# Reviewing a nanobody interface with a Pseudomonas DUF3077 protein

A glutamate on one helix marked the binding site, its charge paired with a nanobody arginine and its side chain flanked by a nanobody leucine. It belonged to the target, a DUF3077 domain-containing protein from Pseudomonas. All structures, and all verdicts on whether binding rose, fell or held, were computed rather than measured.

Target sequence: MFTTAFTTFIEEQINLAEQKLHNGKSARLDDVAFGKLGFYLALRRVLEGTSTPEDLGLIEAVNDTLQALKLLDNDETFLAGIKQ

Starting nanobody: QVQLVESGGGLVQAGGSLRLACIASGRTSSIKRMAWFRQAPGKEREFVAAIIFRLGLKYYGESVKGRFTISRDNAKNTVYLQMNRLKPEDTAVYFCAADDSPGGNVFDEEGYDFWGQGTQVTVSS

This is the structural model for those sequences.
């Protein structure tokens, strides 16, 4: 179980990105919003347990990067601080 | 190529606790997630809990949330299920399952390639 604050943050980011894509002026996509939506949707699916292998790969790559940067210990995940 | 052995089952009175263990052997370095399922007499197999190793994420079935805890011994290829405040409805054979190529829904038994033989848990009233 993830905290209400974190879950709320994820839903807010999804809603924000969807609004930016929905309010597009033409056939052109807001590439930044599209990228963010993809990430937050993947993260939501991982947290819910309904992810694809590609979703897991994406989220694991983020965690591996944080470990390589020494922002996390090698046995730590950026999701471990979230109560379940 | 991966073998799973459950232990810790037995008879316990309602309100009691049990701790199940699942020990993996063989090509265990490929295991990405492990889960517990259970099957009561006359019922379909039911998801109990799962853990994804790399991300440390844990998932629980609604009927056990708050009472059961899944955990992993990082130094061993062992996953535990701590079962507290047991009810007669928890009576079932508990199966350990594992997957080395995680895909799709963690709750679906079809997503797990390796299975233990099960351990009986009986909760008397």
């Amino acid at each position: 179980m993830f905290t209400t604050a974190f879950t709320t943050f994820i839903e807010e980011q999804i809603n924000l990105a969807e609004q930016k894509l929905h309010n597009g002026k033409s056939a052109r996509l807001d590439d930044v919003a599209f990228g963010k939506l993809g990430f937050y949707l993947a993260l939501r699916r991982v947290l819910e347990g309904t992810s694809t292998p590609e979703d897991l790969g994406l989220i694991e790559a983020v965690n591996d990067t944080l470990q390589a940067l020494k922002l996390l210990d090698n046995d730590e995940t950026f999701l471990a601080g979230i109560k379940q | 190529q991966v073998q799973l052995v459950e232990s810790g089952g037995g008879l316990v009175q309602a309100g009691g606790s049990l701790r199940l263990a699942c020990i993996a052997s063989g090509r265990t370095s490929s295991i990405k997630r492990m889960a517990w399922f259970r099957q009561a007499p006359g019922k379909e197999r039911e998801f109990v809990a799962a853990i994804i190793f790399r991300l440390g994420l844990k998932y629980y079935g609604e009927s056990v949330k708050g009472r059961f805890t899944i955990s992993r011994d990082n130094a061993k290829n062992t996953v535990y299920l701590q079962m507290n405040r047991l009810k007669p409805e928890d009576t079932a054979v508990y199966f350990c399952a594992a997957d080395d190529s995680p895909g799709g829904n963690v709750f679906d038994e079809e997503g797990y390639d390796f299975w233990g033989q099960g351990t009986q848990v009986t909760v008397s009233s």

Numbering is sequential along each chain, not by an antibody scheme. The glutamate was target E60, and its partners were R54 and L55 in the binder's CDR2, while CDR3 lay along the target loop at G49 and S51. Every swap was made in the binder's parent sequence, the best design up to that point.

## Trial 1: G103S

Binder G103, in CDR3, only grazed target S51 and P53. With G103S, the nanobody was predicted to bind about as tightly as the parent sequence. Serine still brushed target P53, suggesting that a small side chain fitted but added little. Glycine stayed.

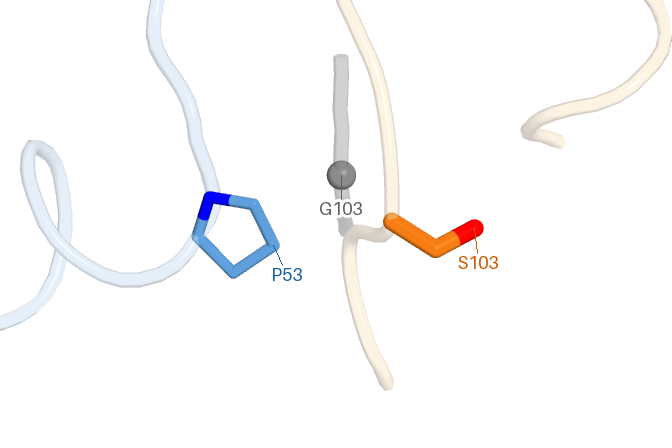
G103S beside target P53, with the old side chain in gray, the new one in orange and target residues in blue. The close-ups each come from a single predicted structure, whose polar contacts are dashed; some don't hold up in repeat predictions, and the text doesn't count them.

## Trial 2: F107R

Binder F107, in CDR3, rested against target G49. Predicted binding for F107R showed a gain over the parent sequence. Arginine formed a hydrogen bond to the backbone of target E48. A long hydrogen-bond donor probably suited this stretch of backbone better than a nonpolar ring, and R107 was carried forward.

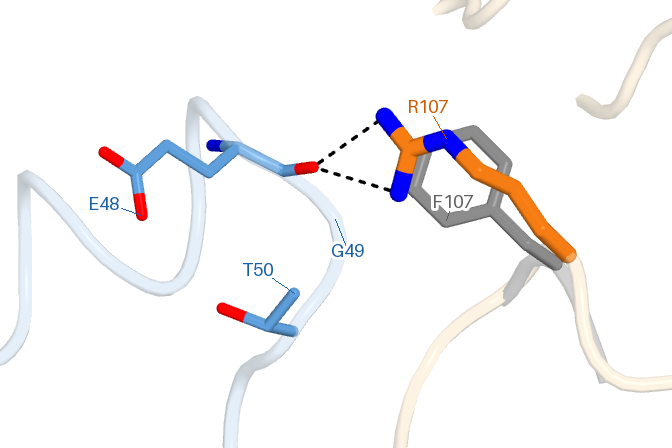
F107R with target E48, G49 and T50.

## Trial 3: R107L

R107L replaced the arginine that bonded to the backbone of target E48. The swap made the nanobody a worse predicted binder. Leucine, whose side chain cannot hydrogen-bond, merely skimmed E48. Binder L57, P102 and N105 also lost their contacts with target V46, L56 and T50, respectively, so the cost may have spread across both loops. Arginine stayed.

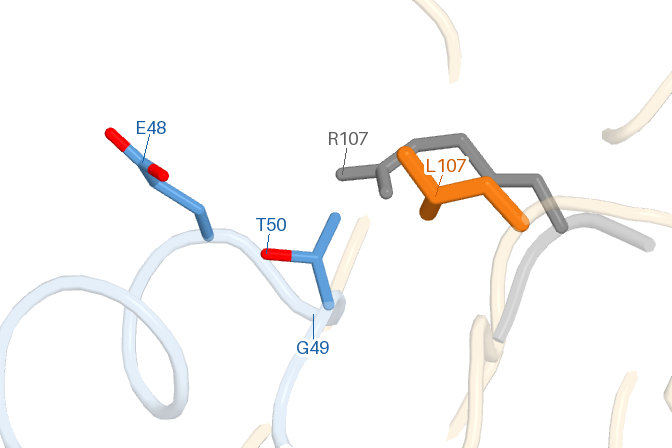
R107L with target E48, G49 and T50.

## Trial 4: G103L and N105F

Two CDR3 residues changed together: G103 lay lightly against target S51, T52 and P53, and N105 leaned on target T50. The pair was predicted to bind far more loosely than the parent sequence. No reliable bound arrangement emerged. Added bulk may have crowded the target loop, but this trial could not separate the swaps, and neither was kept.

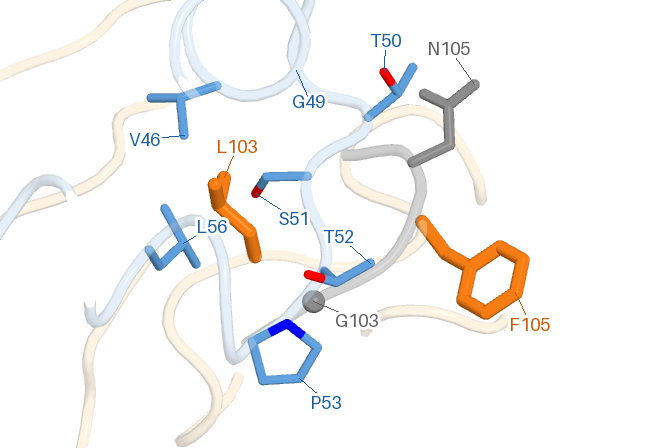
N105F and G103L overlaid on the parent's pose, near target G49, T50, S51, T52 and P53.

## Trial 5: K58V

Binder K58, in CDR2, used its backbone to hydrogen-bond with Q84, the target's last residue. For K58V, computed binding was about level with the parent sequence. Valine kept the same bond, which suggested that the main chain mattered more here than lysine's charge. The parent sequence was unchanged.

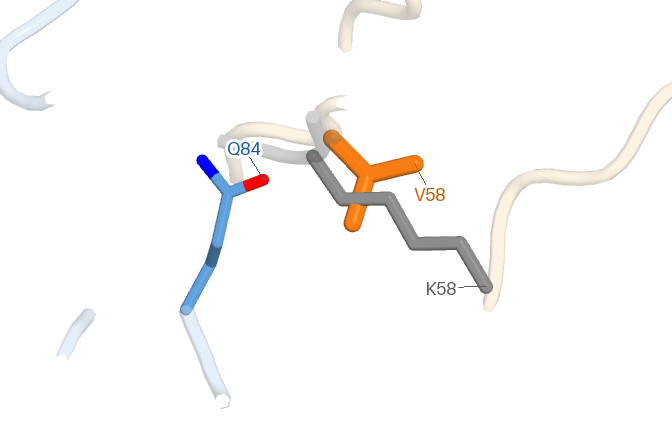
K58V beside target Q84.

## Trial 6: V106Y

Binder V106, in CDR3, nestled against target G49, and their backbones shared a hydrogen bond. V106Y made predicted binding far worse. The variant could not be placed on the target with confidence. Backbone pairing demands a close approach, which the large tyrosine ring may have prevented. Valine stayed.

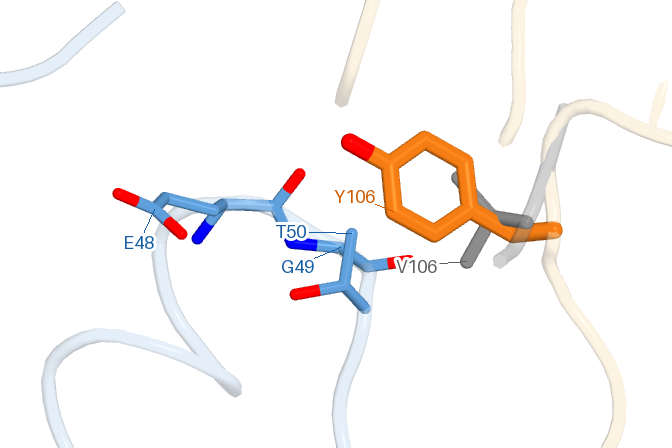
V106Y overlaid on the parent's pose, near target E48, G49 and T50.

## Trial 7: L57W

Binder L57, in CDR2, sat among the hydrophobic target residues F2, V46, L47 and L79. The L57W variant was a tighter predicted binder than the parent sequence. Tryptophan contacted target L47, L79, I82 and Q84 and hydrogen-bonded to the L47 backbone. Its broad ring, which carries an NH donor, likely served both the oily patch and the polar backbone beside it. W57 was carried forward.

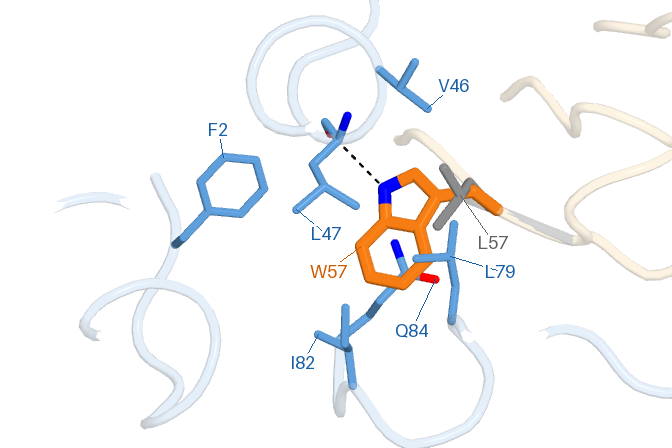
L57W among target F2, V46, L47, L79, I82 and Q84.

## Trial 8: W57H

W57H put a smaller ring where tryptophan had spanned target L47, L79, I82 and Q84 and bonded to the L47 backbone. Modelled binding showed a loss relative to the parent sequence. Histidine reached only L47 and L79, without the hydrogen bond, and binder K58 lost its bond to target Q84. The ring was probably too small and polar for this patch. Tryptophan stayed.

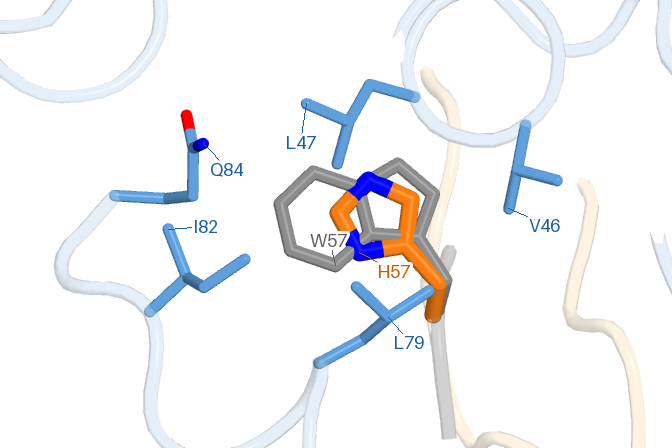
W57H among target V46, L47, L79, I82 and Q84.

## Trial 9: P102D

Binder P102, in CDR3, lay against target L56. P102D left predicted binding essentially unchanged. Aspartate contacted target P53 and brought its negative charge near target E60, while the original salt bridge between binder R54 and E60 reappeared. Repulsion and attraction may have roughly cancelled. Proline was retained.

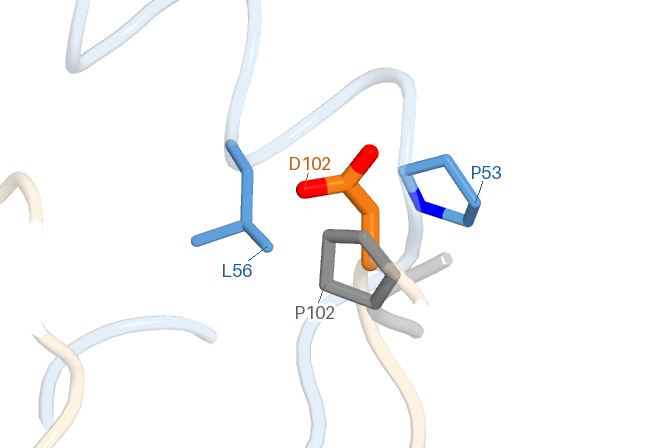
P102D beside target P53 and L56.

## Trial 10: Y59I and G103L

Binder Y59, in CDR2, hydrogen-bonded to the backbone of target V46 and lay across target E48 and G49. Binder G103 brushed target S51, T52, P53 and L56. With both swapped, the nanobody was expected to bind far more weakly than the parent sequence. The modelling yielded no trustworthy complex. Losing tyrosine's hydroxyl and ring, adding bulk at 103, or both could have been responsible. Neither swap was kept.

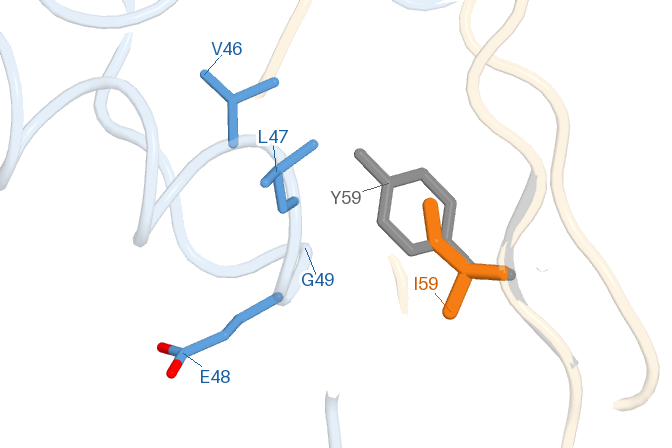
Y59I overlaid on the parent's pose, near target V46, L47, E48 and G49.

## Trial 11: R107S

R107S placed a short polar residue where arginine had reached the backbone of target E48. The computed result was a loss of binding relative to the parent sequence. Serine made no lasting contact with the target. Taken with the phenylalanine and leucine results, this suggested that the position needed both length and a hydrogen-bond donor. Arginine stayed.

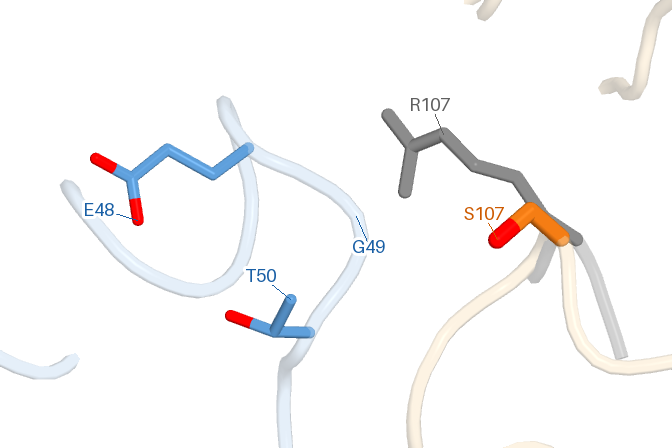
R107S with target E48, G49 and T50.

## Trial 12: W57N and K58N

Binder W57 covered the patch around target L47, L79 and I82, and binder K58 had its backbone bond to target Q84. Changing both to asparagine made predicted binding worse. N57 held only target L79, and N58 just grazed target M1 and K83, although binder R54 again formed its salt bridge with target E60. Lost hydrophobic coverage would fit the histidine result, but neither asparagine was tested alone. Both were dropped.

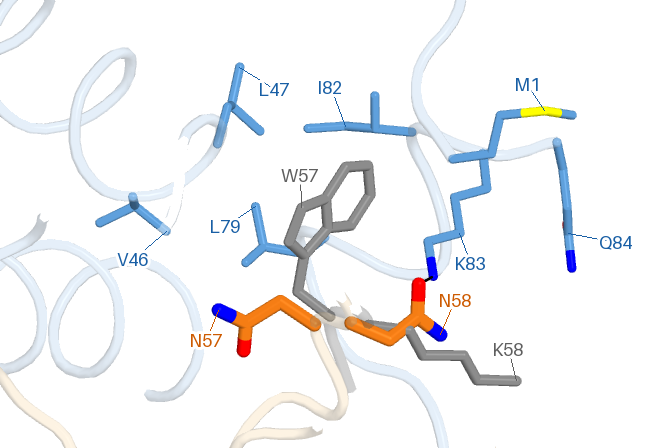
W57N and K58N near target M1, L47, L79, I82, K83 and Q84.

## Trial 13: G104L

Binder G104, in CDR3, paired backbone to backbone with target S51. G104L gave a looser predicted binder than the parent sequence. Leucine met target T52, but the pairing disappeared. CDR2 contacts changed too: binder W57 exchanged target L47, including the hydrogen bond, for target V46 and L56, and binder L55 traded its packing against target L79 for T77. The added side chain probably pushed the nanobody out of register. Glycine stayed.

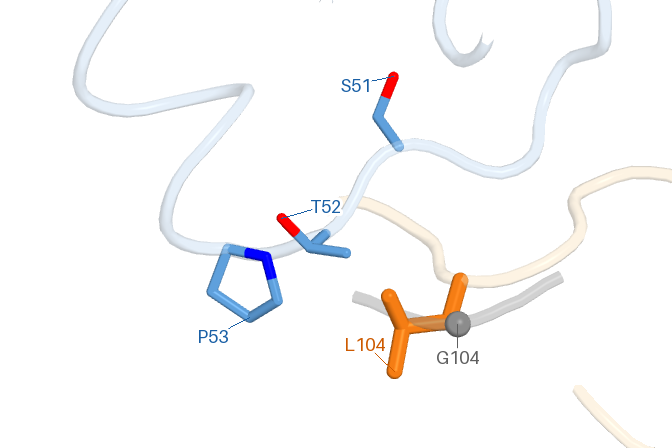
G104L beside target S51, T52 and P53.

## Trial 14: G56K and D108L

Binder G56, in CDR2, had only a light contact with target T77, and binder D108, in CDR3, had no consistent contact. Together the swaps gave a predicted gain in binding over the parent sequence. K56 lay along target T77 and hydrogen-bonded to the backbone of target D75, while L108 remained out of contact. Lysine's reach offered one explanation, but the pair also made the binder more positive against an acidic site, and neither swap was isolated. Both were carried forward.

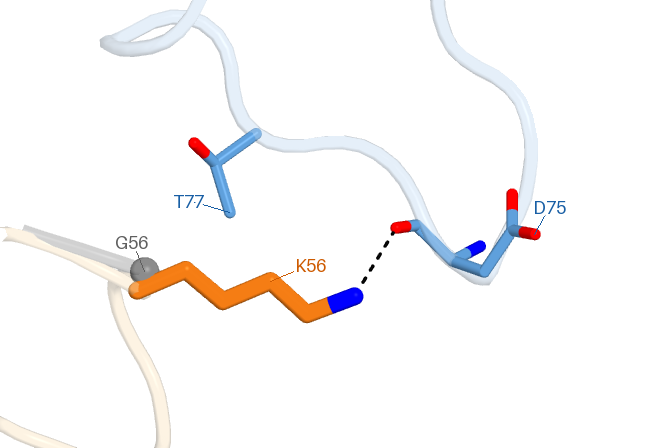
G56K beside target D75 and T77.

## Trial 15: G103L

Here G103L was made alone, at the glycine that skimmed target S51, T52, P53 and L56. It made the nanobody a far worse predicted binder. Leucine retained only a faint contact with S51. Since serine had been tolerated, the likely problem was bulk where the loops ran close together. This swap could therefore have accounted for the losses in trials 4 and 10, leaving the effects of N105F and Y59I unresolved. Glycine stayed.

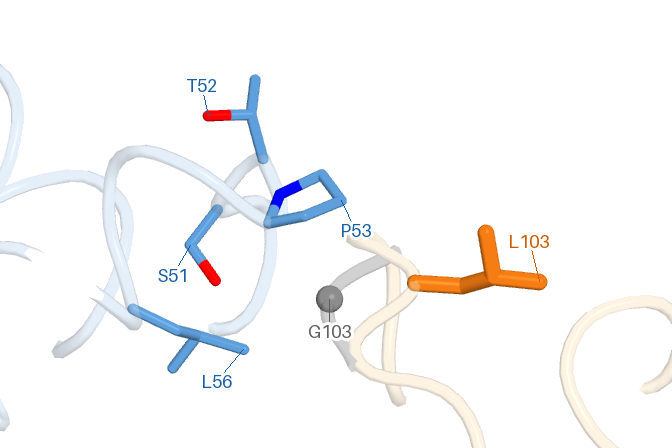
G103L with target S51, T52, P53 and L56.

## Trial 16: P102L and R107N

In this parent sequence, binder P102 rested on target P53, and binder R107 bonded to the backbone of target E48. The double variant was predicted to bind less tightly. L102 contacted target L56, and N107 had no stable partner. Binder N105 regained target T50, but binder G104 lost its backbone bond to target S51. Shortening residue 107 fitted the earlier losses there, though removing proline could also have loosened CDR3. Neither swap was kept.

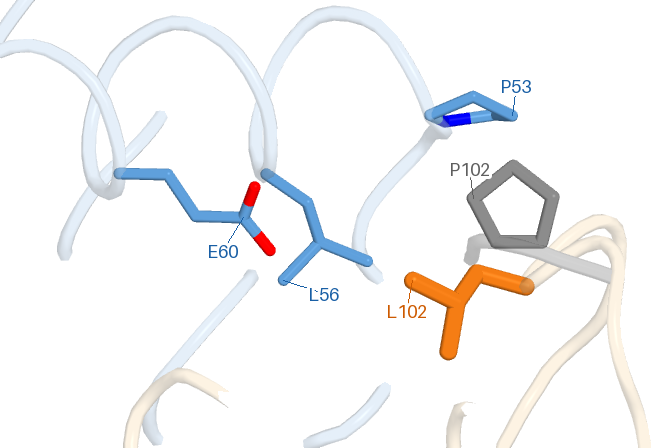
P102L near target P53, L56 and E60.

## Trial 17: L55F

Binder L55, in CDR2, fitted against target I59, E60 and L79, and its backbone hydrogen-bonded to target T77. For L55F, modelled binding fell far below that of the parent sequence. Phenylalanine touched target I59, E60 and T77 but lost L79 and the hydrogen bond. Binder R54 lost its packing against target E60, and binder K56 let go of target D75 and T77, while binder W57 picked up target V46, L56 and I59. The rigid ring probably displaced CDR2 from a space that suited leucine. Leucine stayed.

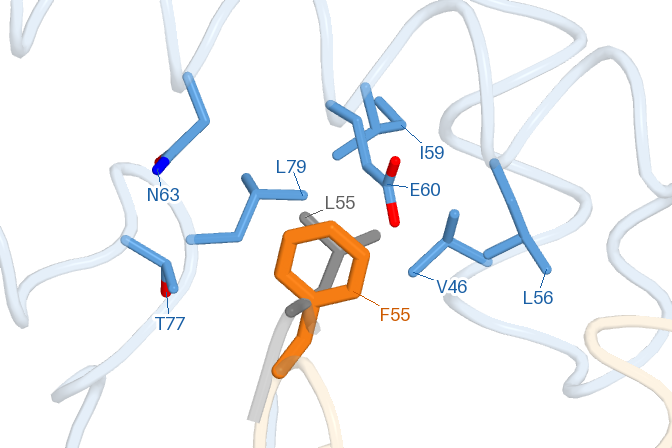
L55F among target I59, E60, N63, T77 and L79.

## The resulting design

The best design overall came from trial 14 and carried G56K, L57W, F107R and D108L. It was predicted to bind far better than the starting nanobody, with moderate confidence in the modelled interface.

Final nanobody: QVQLVESGGGLVQAGGSLRLACIASGRTSSIKRMAWFRQAPGKEREFVAAIIFRLKWKYYGESVKGRFTISRDNAKNTVYLQMNRLKPEDTAVYFCAADDSPGGNVRLEEGYDFWGQGTQVTVSS

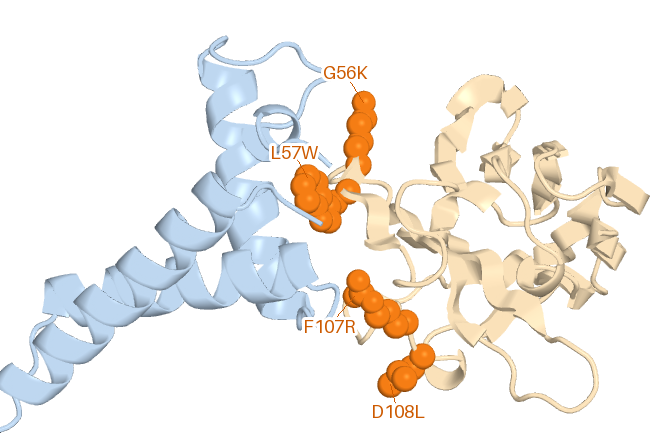
The whole final complex, with the target in pale blue, the binder in pale orange and the side chains that differ from the start as orange spheres.

## What this target wants from a binder

In CDR2, the predictions favored leucine at binder position 55, against target I59, E60 and L79, and tryptophan at 57, covering the hydrophobic patch while bonding to the target L47 backbone. Binder R54 formed salt bridges with target E60 and D64, and binder Y59 bonded to the target V46 backbone, but neither was varied alone. K56 reached target D75 and was favored only in company with L108. Binder position 58 worked through its backbone and accepted valine.

In CDR3, the predictions favored a compact loop paired with the target's backbone: glycine or serine at 103, glycine at 104 against target S51, and valine at 106 against target G49. Position 107 did best with arginine, a long donor able to reach the backbone of target E48, while 102 tolerated aspartate.

The changes to avoid, by these predictions, were bulky residues at binder positions 103, 104 and 106, phenylalanine at 55, smaller polar residues at 57, and short or nonpolar residues at 107.